The target was the sulfur carrier subunit of molybdopterin synthase from Gammaproteobacteria, a small protein that delivers sulfur during molybdenum cofactor synthesis. The site comprised an exposed strand, nearby helices and loops, and the hydrophobic patch between them.

Target sequence: MIKVFFFAQIREMTGVSSLNVLEKHADIASLIISLSQIGDNWKIAFSSSKLLVAVNHTLVSKNHPLNSGDEVAFFPPVTGG

Starting antibody Fv: VH: QVQLQESGPGLVKPSETLSLTCTVSGFSITIYHVHWVRQAPGKGLEWLGVIYNFGIEIYNTPFTSRLTISVDTSKNQFSLKLSSVTAADTAVYYCARHDGLGFDHWGQGTLVTVSS VL: EIVLTQSPDFQSVTPKEKVTITCRASQSVSSKLHWYQQKPDQSPKLLIKHASTLASGIPSRFSGSGSGTDFTLTINSLEAEDAATYYCQQTFLHPWTFGQGTKLEIK

Structure prediction before any mutation:
Amino acid sequence: MIKVFFFAQIREMTGVSSLNVLEKHADIASLIISLSQIGDNWKIAFSSSKLLVAVNHTLVSKNHPLNSGDEVAFFPPVTGG
Amino acid sequence: QVQLQESGPGLVKPSETLSLTCTVSGFSITIYHVHWVRQAPGKGLEWLGVIYNFGIEIYNTPFTSRLTISVDTSKNQFSLKLSSVTAADTAVYYCARHDGLGFDHWGQGTLVTVSS
Amino acid sequence: EIVLTQSPDFQSVTPKEKVTITCRASQSVSSKLHWYQQKPDQSPKLLIKHASTLASGIPSRFSGSGSGTDFTLTINSLEAEDAATYYCQQTFLHPWTFGQGTKLEIK
């Protein structure tokens, strides 16, 4: 089980501050694909190439592996450009 | 044919756990998501939550500490468990299929009464 | 959380009249607003999806309109069988929410 947190604009666009993910995901990229499928607002929220993500309080890349017990946090883009 | 059927005990004592099952047929539970909705007698509809087919659980805010929704794909069954119930949890409980826009198929509903 | 407020709460109507029910959202829901009909002792039935699209098998006397915060369900020529409670629902933002309901009765 992975616990996922949403901050700032990500939380505002989804309406969710946290949720549990029971299915196994190999990495952050596969998790983002699954979260994006929840709805249009979710797809928009996770579509930025500048989306920031942390695993266990450490900023990581989208290829970072996920393990049971991890806490994942998503942050808004730094700048849209 | 699309079918959803709720089942479980109709009477639950206060402070205990309400436990319901929704058995589905006629559609792929990997394509369509099943949600839980309840309706207190004489009141409106209240969305409870969903488990998306990849194991992502989303619950309505007042229920995040008490509600668990799960799926057994081998039995085409969804389960709802609501802990620490009170009289305020007395309601008809529905499971409903979401087609991406609206709830296009509903179970018949099952009344659960919380009473000592 | 997005609050949906319906008007009126209750309306007694004569057959063949035009009926209008409104749903106001506390913030924009775009077009992610849907309408359900519920008859006594029955499960809800989807009428209108995505503000204005008729659900399968729903008579053409039902129509929906609106976007953003203000939405309307219209029954153009009321039939006796349309006596029911009507709910709006938004799916724009979790948690999903329903309006409080509008009960229609036949005079």
């Amino acid at each position: 089980m992975i616990k996922v947190f949403f901050f700032a604009q990500i939380r505002e666009m989804t309406g969710v501050s946290s949720l549990n993910v029971l299915e196994k995901h190999a990495d952050i990229a596969s998790l983002i694909i699954s979260l994006s499928q929840i709805g249009d607002n979710w797809k928009i929220a996770f579509s930025s190439s500048k989306l920031l993500v942390a695993v266990n309080h450490t900023l990581v890349s989208k290829n970072h592996p996920l393990n049971s017990g991890d806490e994942v946090a998503f942050f808004p883009p730094v700048t849209g450009g | 044919q699309v079918q959803l059927q709720e089942s479980g005990p109709g009477l639950v004592k206060p402070s205990e756990t309400l436990s319901l099952t929704c058995t589905v047929s006629g559609f792929s539970i990997t394509i369509y998501h099943v949600h839980w909705v309840r309706q207190a007698p004489g009141k409106g509809l209240e969305w409870l939550g969903v488990i998306y087919n990849f194991g992502i659980e989303i619950y309505n805010t007042p229920f995040t500490s008490r509600l668990t929704i799960s799926v057994d794909t081998s039995k085409n069954q969804f389960s709802l468990k609501l802990s620490s119930v009170t009289a305020a949890d007395t309601a008809v409980y529905y499971c409903a299929r979401h087609d991406g826009l609206g709830f296009d198929h509903w179970g018949q509903g099952t009344l659960v009464t919380v009473s000592s | 959380e997005i609050v949906l407020t319906q008007s009126p709460d209750f309306q007694s109507v004569t057959p063949k009249e035009k009926v209008t029910i409104t749903c106001r959202a506390s913030q924009s829901v775009s077009s992610k607003l849907h309408w359900y009909q519920q008859k006594p002792d029955q499960s809800p039935k989807l009428l209108i999806k995505h503000a204005s699209t008729l659900a399968s098998g729903i008579p053409s006397r039902f129509s929906g309109s609106g976007s953003g915060t203000d939405f309307t369900l219209t029954i153009n020529s009321l039939e006796a069988e349309d006596a029911a409670t009507y709910y709006c629902q938004q799916t724009f933002l979790h948690p999903w929410t329903f309006g409080q309901g509008t009960k229609l009765e036949i005079k």

Binder residues are marked HC (heavy chain) or LC (light chain), and unmarked residues belong to the target. Numbering is sequential along each chain. All structures and binding outcomes here came from computation rather than experiment.

Initially, CDR-H2 lay against Leu19 to Leu22 and the helix bearing Ser34 and Ile38, while the LC reached Thr14 to Val16 and Asp40 to Trp42. Each design was made from the best so far, the incumbent, and compared with it.

## Design 1

HC Y52V replaced a tyrosine that rested against Ile38. When it was introduced, the predicted complex was weaker, and the edit was dropped. The variant could not be placed reliably on the target, but valine may have been too short to reach Ile38.

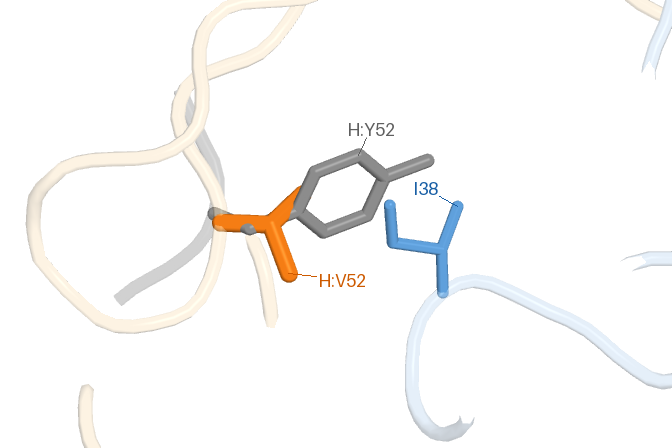
HC Y52V beside Ile38, with the old side chain gray, the new one orange and target residues blue. Throughout, dashed lines are the polar contacts of just the one model drawn; the text counts only contacts that most of the models share.

## Design 2

LC K32Y+F92S changed a lysine that formed a salt bridge with Asp40 and a phenylalanine with a backbone hydrogen bond to Asn41. With this pair, the binder was predicted to grip worse, so the incumbent stood. The new geometry was uncertain. Losing the charge pair was a plausible cost, although neither edit was tested alone.

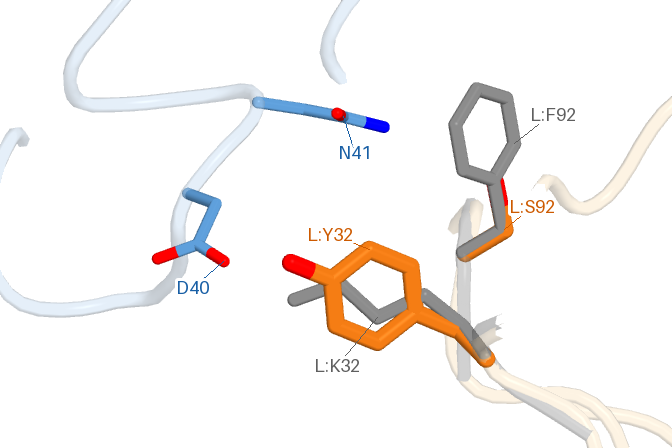
LC K32Y+F92S overlaid on the incumbent's pose, with Asp40 and Asn41.

## Design 3

HC I56W + LC H94D altered two well-connected residues. HC Ile56 nestled among Leu19, Val21, Ser34, Leu35 and Ile38. LC His94 touched Val16 and hydrogen-bonded to Trp42 and, backbone to backbone, to Thr14. Applied to the incumbent, the pair disfavored modelled binding and was discarded. No dependable pose emerged. Tryptophan may have crowded the patch, or aspartate may have put charge too near Val16.

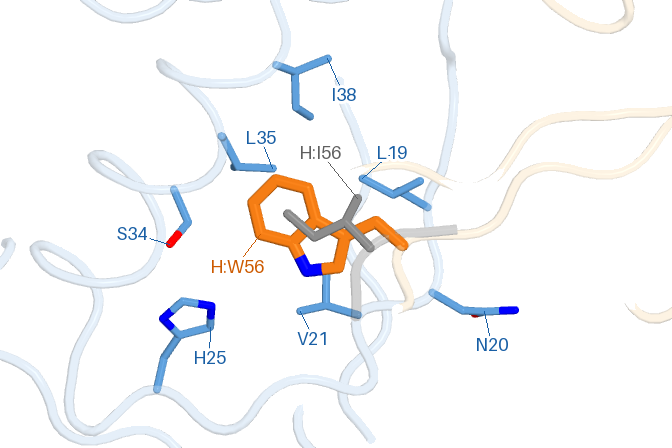
HC I56W among Leu19, Asn20, Val21, His25, Ser34, Leu35 and Ile38.

## Design 4

LC H94N changed only the histidine contacting Thr14, Val16 and Trp42. Edited this way, the binder was expected to bind less strongly and was not kept. Its contacts were unresolved. Asparagine can form hydrogen bonds but, like aspartate, lacks the ring that probably helped histidine fit against Val16.

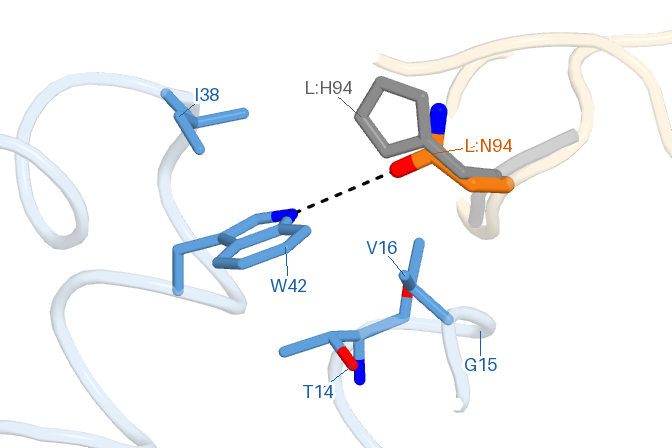
LC H94N with Thr14, Gly15, Val16, Ile38 and Trp42.

## Design 5

HC I58L moved the branch point of a side chain touching Val16, Leu19, Ile38 and Trp42. Versus the incumbent, the variant was predicted to be the stronger binder, and it became the new incumbent. HC Leu58 contacted only Val16 and Leu19, so added contacts did not explain the gain. Leucine may have fitted with less strain.

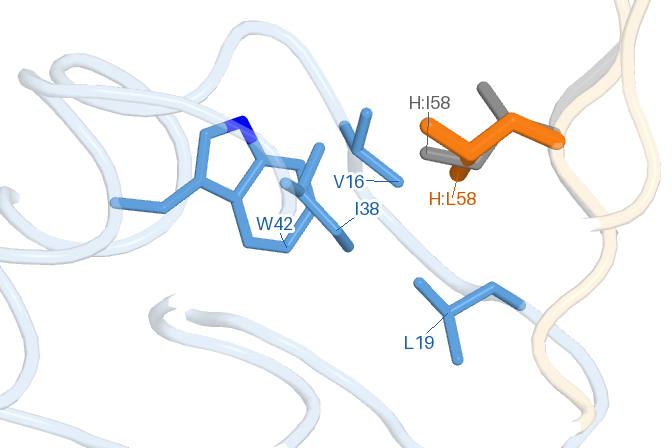
HC I58L with Val16, Leu19, Ile38 and Trp42.

## Design 6

HC G55E added a side chain to a glycine whose backbone paired with that of Leu22. Once it was introduced, the modelled complex was weaker, and glycine was retained. HC Glu55 kept the pairing, touched Glu23 and hydrogen-bonded to His25 and Ser34. The binder shifted, gaining hydrogen bonds from HC Asn53 to Ser34 and from LC His94 to Gly15, but HC Phe54 left Ser34, Gln37 and Ile38. The shift, or repulsion from Glu23, may have outweighed the new bonds.

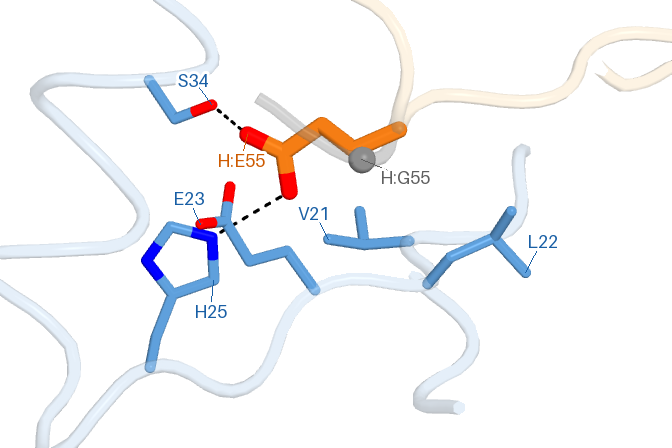
HC G55E with Val21, Leu22, Glu23, His25 and Ser34.

## Design 7

HC E57T replaced a glutamate that lay against Leu22 and shared a backbone hydrogen bond with Asn20. With threonine, the predicted grip was about the same, and the incumbent stayed. The backbone bond survived, but the Leu22 contact disappeared. Any benefit of removing charge beside a leucine may have been offset by the lost packing.

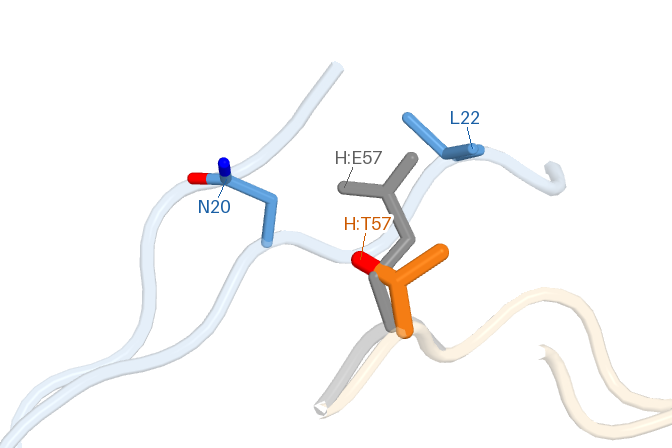
HC E57T with Asn20 and Leu22.

## Design 8

HC E57K + LC F92W reversed the charge beside Asn20 and Leu22 and enlarged a residue that both touched and hydrogen-bonded to Asn41. Applied together, the edits strongly disfavored computed binding, and neither was kept. The pose was unreliable. Lysine may have suited Leu22 poorly, or tryptophan may have been too bulky near Asn41.

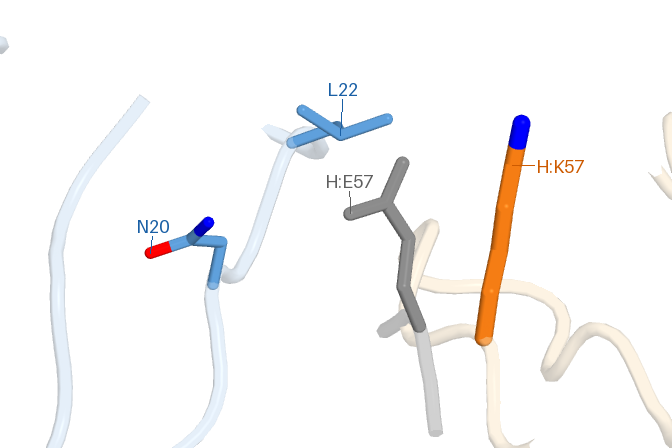
HC E57K with Asn20 and Leu22.

## Design 9

HC I56L reshaped the residue seated among Leu19, Val21, Ser34, Leu35 and Ile38. So edited, the binder was expected to bind far less strongly, and isoleucine stayed. No new contacts could be assigned with confidence. Because these isomers are similarly hydrophobic, the result suggested a pocket that selects for isoleucine's shape.

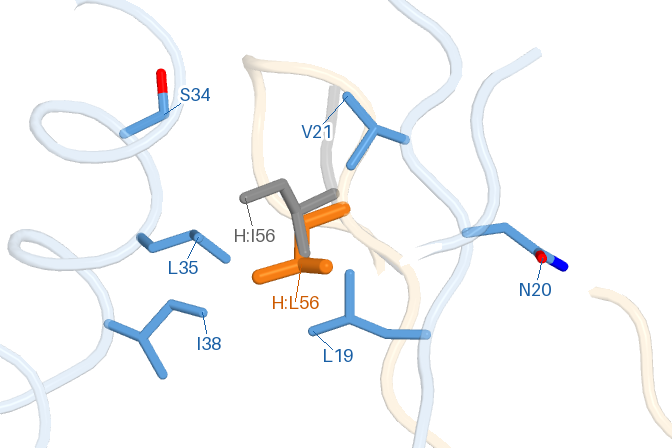
HC I56L overlaid on the incumbent's pose, with Leu19, Asn20, Val21, Ser34, Leu35 and Ile38.

## Design 10

HC L58Y placed an aromatic ring where leucine met Val16 and Leu19. Versus the incumbent, this variant was predicted to be much the weaker binder and was rejected. Its placement was uncertain, but a space that accommodated isoleucine and leucine was probably too tight for tyrosine.

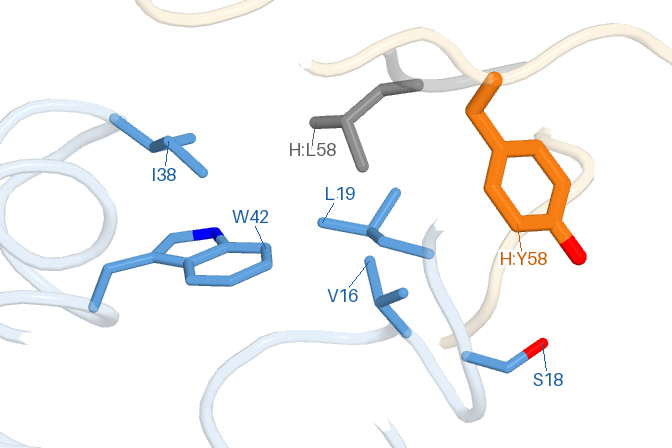
HC L58Y with Val16, Ser18, Leu19, Ile38 and Trp42.

## Design 11

HC I51H + LC L93N replaced an isoleucine that grazed Leu22 and a leucine that covered Met13, Thr14 and Gly15. When both were introduced, the computed complex was weaker, and the incumbent stood. Without a trustworthy pose, the cause remained open: asparagine may have covered that stretch less well, or histidine may have disturbed CDR-H2.

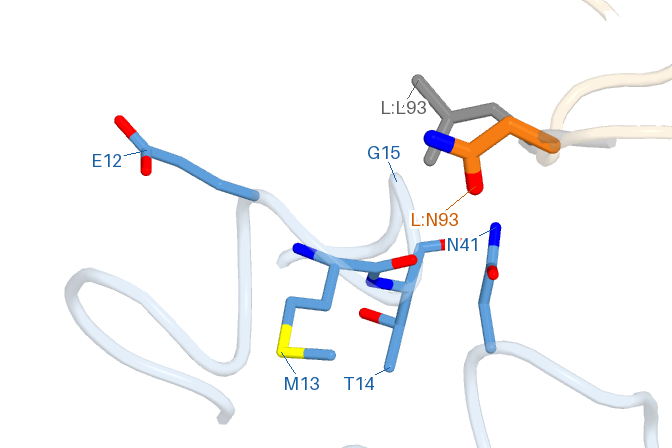
LC L93N with Glu12, Met13, Thr14, Gly15 and Asn41.

## Design 12

HC F54V + LC F92M replaced two phenylalanines, the first against Ser34, Gln37 and Ile38 and the second against Asn41. With these edits, the modelled grip was worse, and both were dropped. The variant had no well-defined pose. Lost aromatic surface at either position could have been responsible.

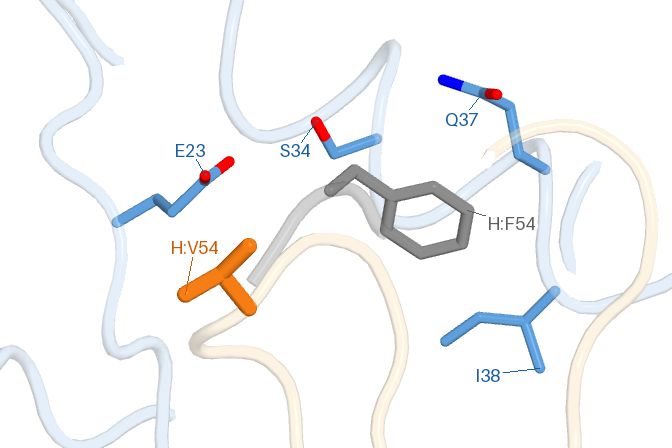
HC F54V overlaid on the incumbent's pose, with Glu23, Ser34, Gln37 and Ile38.

## Design 13

HC F54K exchanged the ring on Ser34, Gln37 and Ile38 for a flexible, charged chain. Applied to the incumbent, it was predicted to be binding-neutral and was not adopted. HC Lys54 lay against His25 instead, and HC Ile56 lost touch with Ile38. The new contact may have compensated, suggesting that a ring was not essential here.

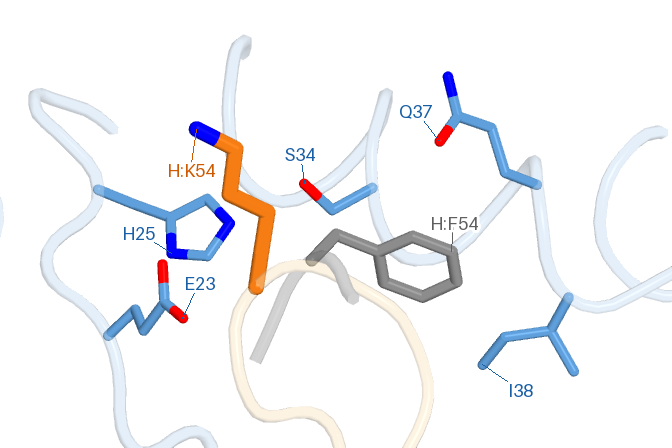
HC F54K with Glu23, His25, Ser34, Gln37 and Ile38.

## Design 14

HC E57V replaced the glutamate that paired with Asn20 and touched Leu22. After this edit, the binder was expected to bind more strongly, and it became the incumbent. HC Val57 kept both interactions. Valine resembles threonine in shape but has a methyl in place of the hydroxyl, so nonpolar contact with Leu22 was the likely advantage.

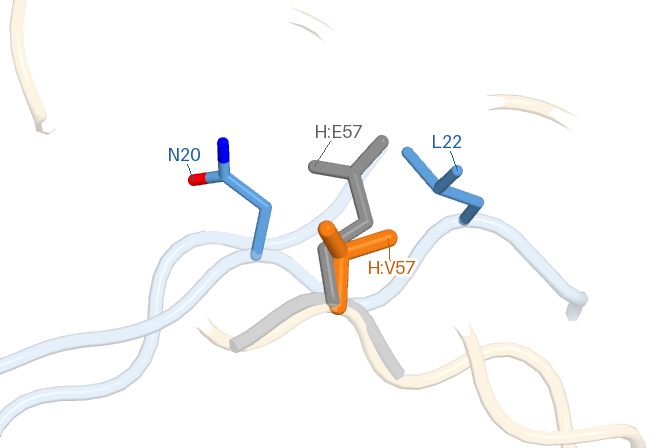
HC E57V with Asn20 and Leu22.

## Design 15

HC H33D+V57L changed a CDR-H1 histidine with no consistent target contact and the valine at Asn20 and Leu22. Versus the incumbent, the variant was the stronger predicted binder, and both edits were carried forward. HC Leu57 kept the backbone bond and rested on Met1 and Asn20 rather than Leu22. HC Asn53 and HC Phe54 gained backbone hydrogen bonds to Lys24 and His25, respectively, while HC Leu58 lost a Trp42 contact present in the preceding incumbent. Leucine's reach may have helped, but an indirect effect of HC Asp33, which also made no lasting contact, could not be excluded.

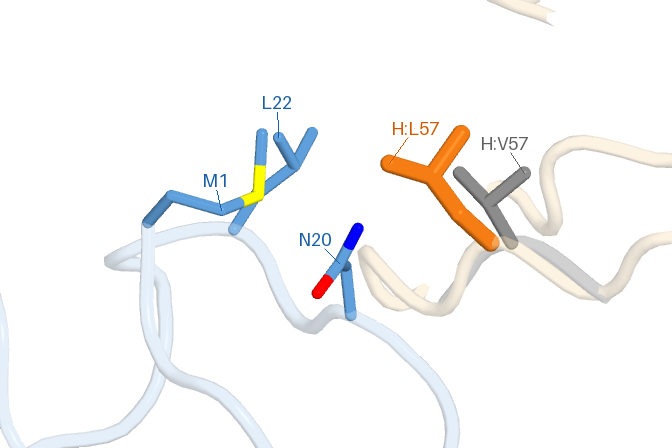
HC V57L with Met1, Asn20 and Leu22.

## Design 16

HC Y52R substituted arginine for the tyrosine on Ile38. When it was introduced, the predicted complex was far weaker, and tyrosine was kept. HC Arg52 still touched Ile38 and hydrogen-bonded to the Gln37 backbone, while HC Leu57 reached Leu22 and HC Leu58 reached Trp42. However, the bonds to Lys24 and His25 vanished, as did the contact of HC Phe54 with Ser34. A charge beside the hydrophobic patch may have been costly and unsettled the loop.

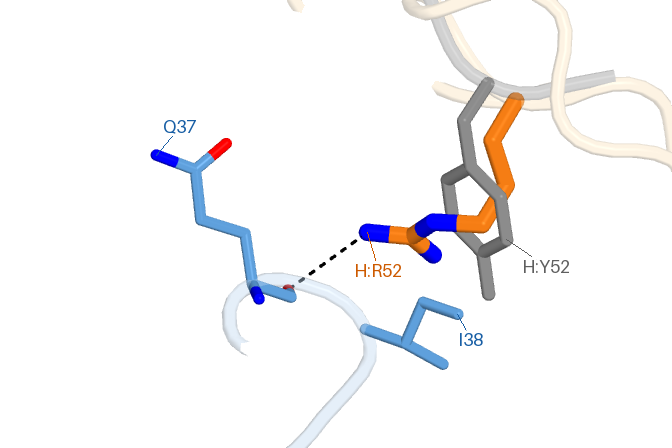
HC Y52R with Gln37 and Ile38.

## Design 17

HC L58I + LC L93R replaced two leucines, the first on Val16 and Leu19 and the second on Thr14 and Gly15. With this pair, the computed grip was far worse, and the incumbent remained. HC Ile58 touched Leu19, Ile38 and Trp42, while LC Arg93 touched Gly15 and hydrogen-bonded to the Glu12 backbone. HC Leu57 traded Met1 for Leu22. Undoing the edit of design 5 probably contributed, and arginine's loss of Thr14 may have added to the cost.

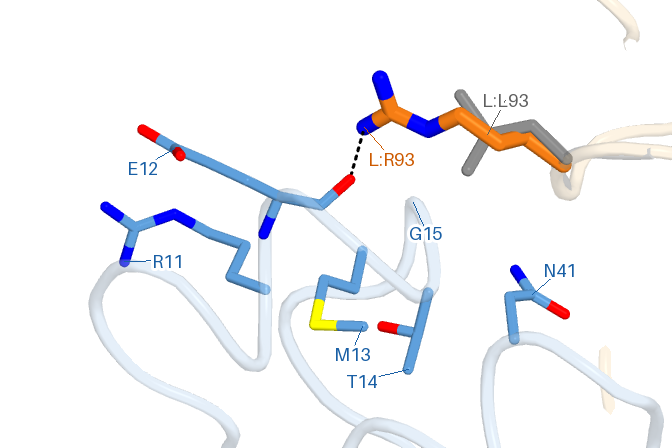
LC L93R with Arg11, Glu12, Met13, Thr14, Gly15 and Asn41.

## The resulting interface

The overall best was design 15, which differed from the start by HC H33D+E57L+I58L. It was predicted to bind far better than the starting Fv, and its interface was modelled with confidence.

Final sequence: VH: QVQLQESGPGLVKPSETLSLTCTVSGFSITIYDVHWVRQAPGKGLEWLGVIYNFGILLYNTPFTSRLTISVDTSKNQFSLKLSSVTAADTAVYYCARHDGLGFDHWGQGTLVTVSS VL: EIVLTQSPDFQSVTPKEKVTITCRASQSVSSKLHWYQQKPDQSPKLLIKHASTLASGIPSRFSGSGSGTDFTLTINSLEAEDAATYYCQQTFLHPWTFGQGTKLEIK

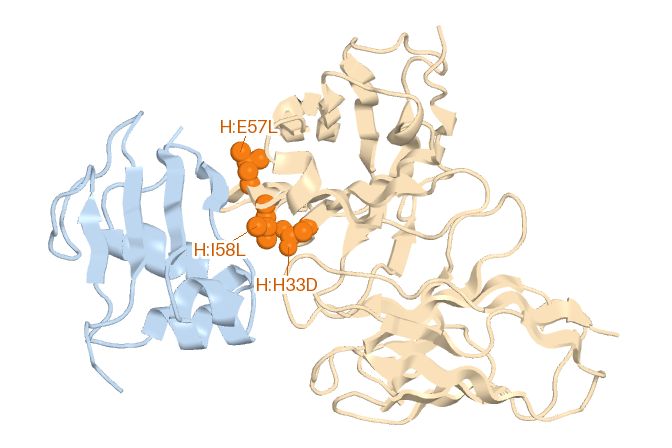
The whole complex, with the target pale blue, the binder pale orange and the side chains of HC H33D+E57L+I58L as orange spheres.

The predictions favored a CDR-H2 that paired its backbone with Asn20 and Leu22 and presented closely fitting nonpolar side chains: isoleucine at HC 56 between strand and helix, leucine at HC 58 on Val16 and Leu19, and valine or leucine at HC 57, the latter tested only alongside HC Asp33. Tyrosine was preferred at HC 52 and glycine at HC 55, whereas HC 54 tolerated lysine. They also favored LC His94 at Val16 and Trp42. Support for LC Lys32 opposite Asp40, LC Phe92 at Asn41 and LC Leu93 over Thr14 and Gly15 came only from combined edits.

The predictions argued against reshaping HC Ile56, placing a bulky ring at HC 58, shrinking HC Tyr52 or LC His94, and introducing arginine at HC 52 or glutamate at HC 55. Charged side chains that added hydrogen bonds while disturbing existing contacts did not improve modelled binding.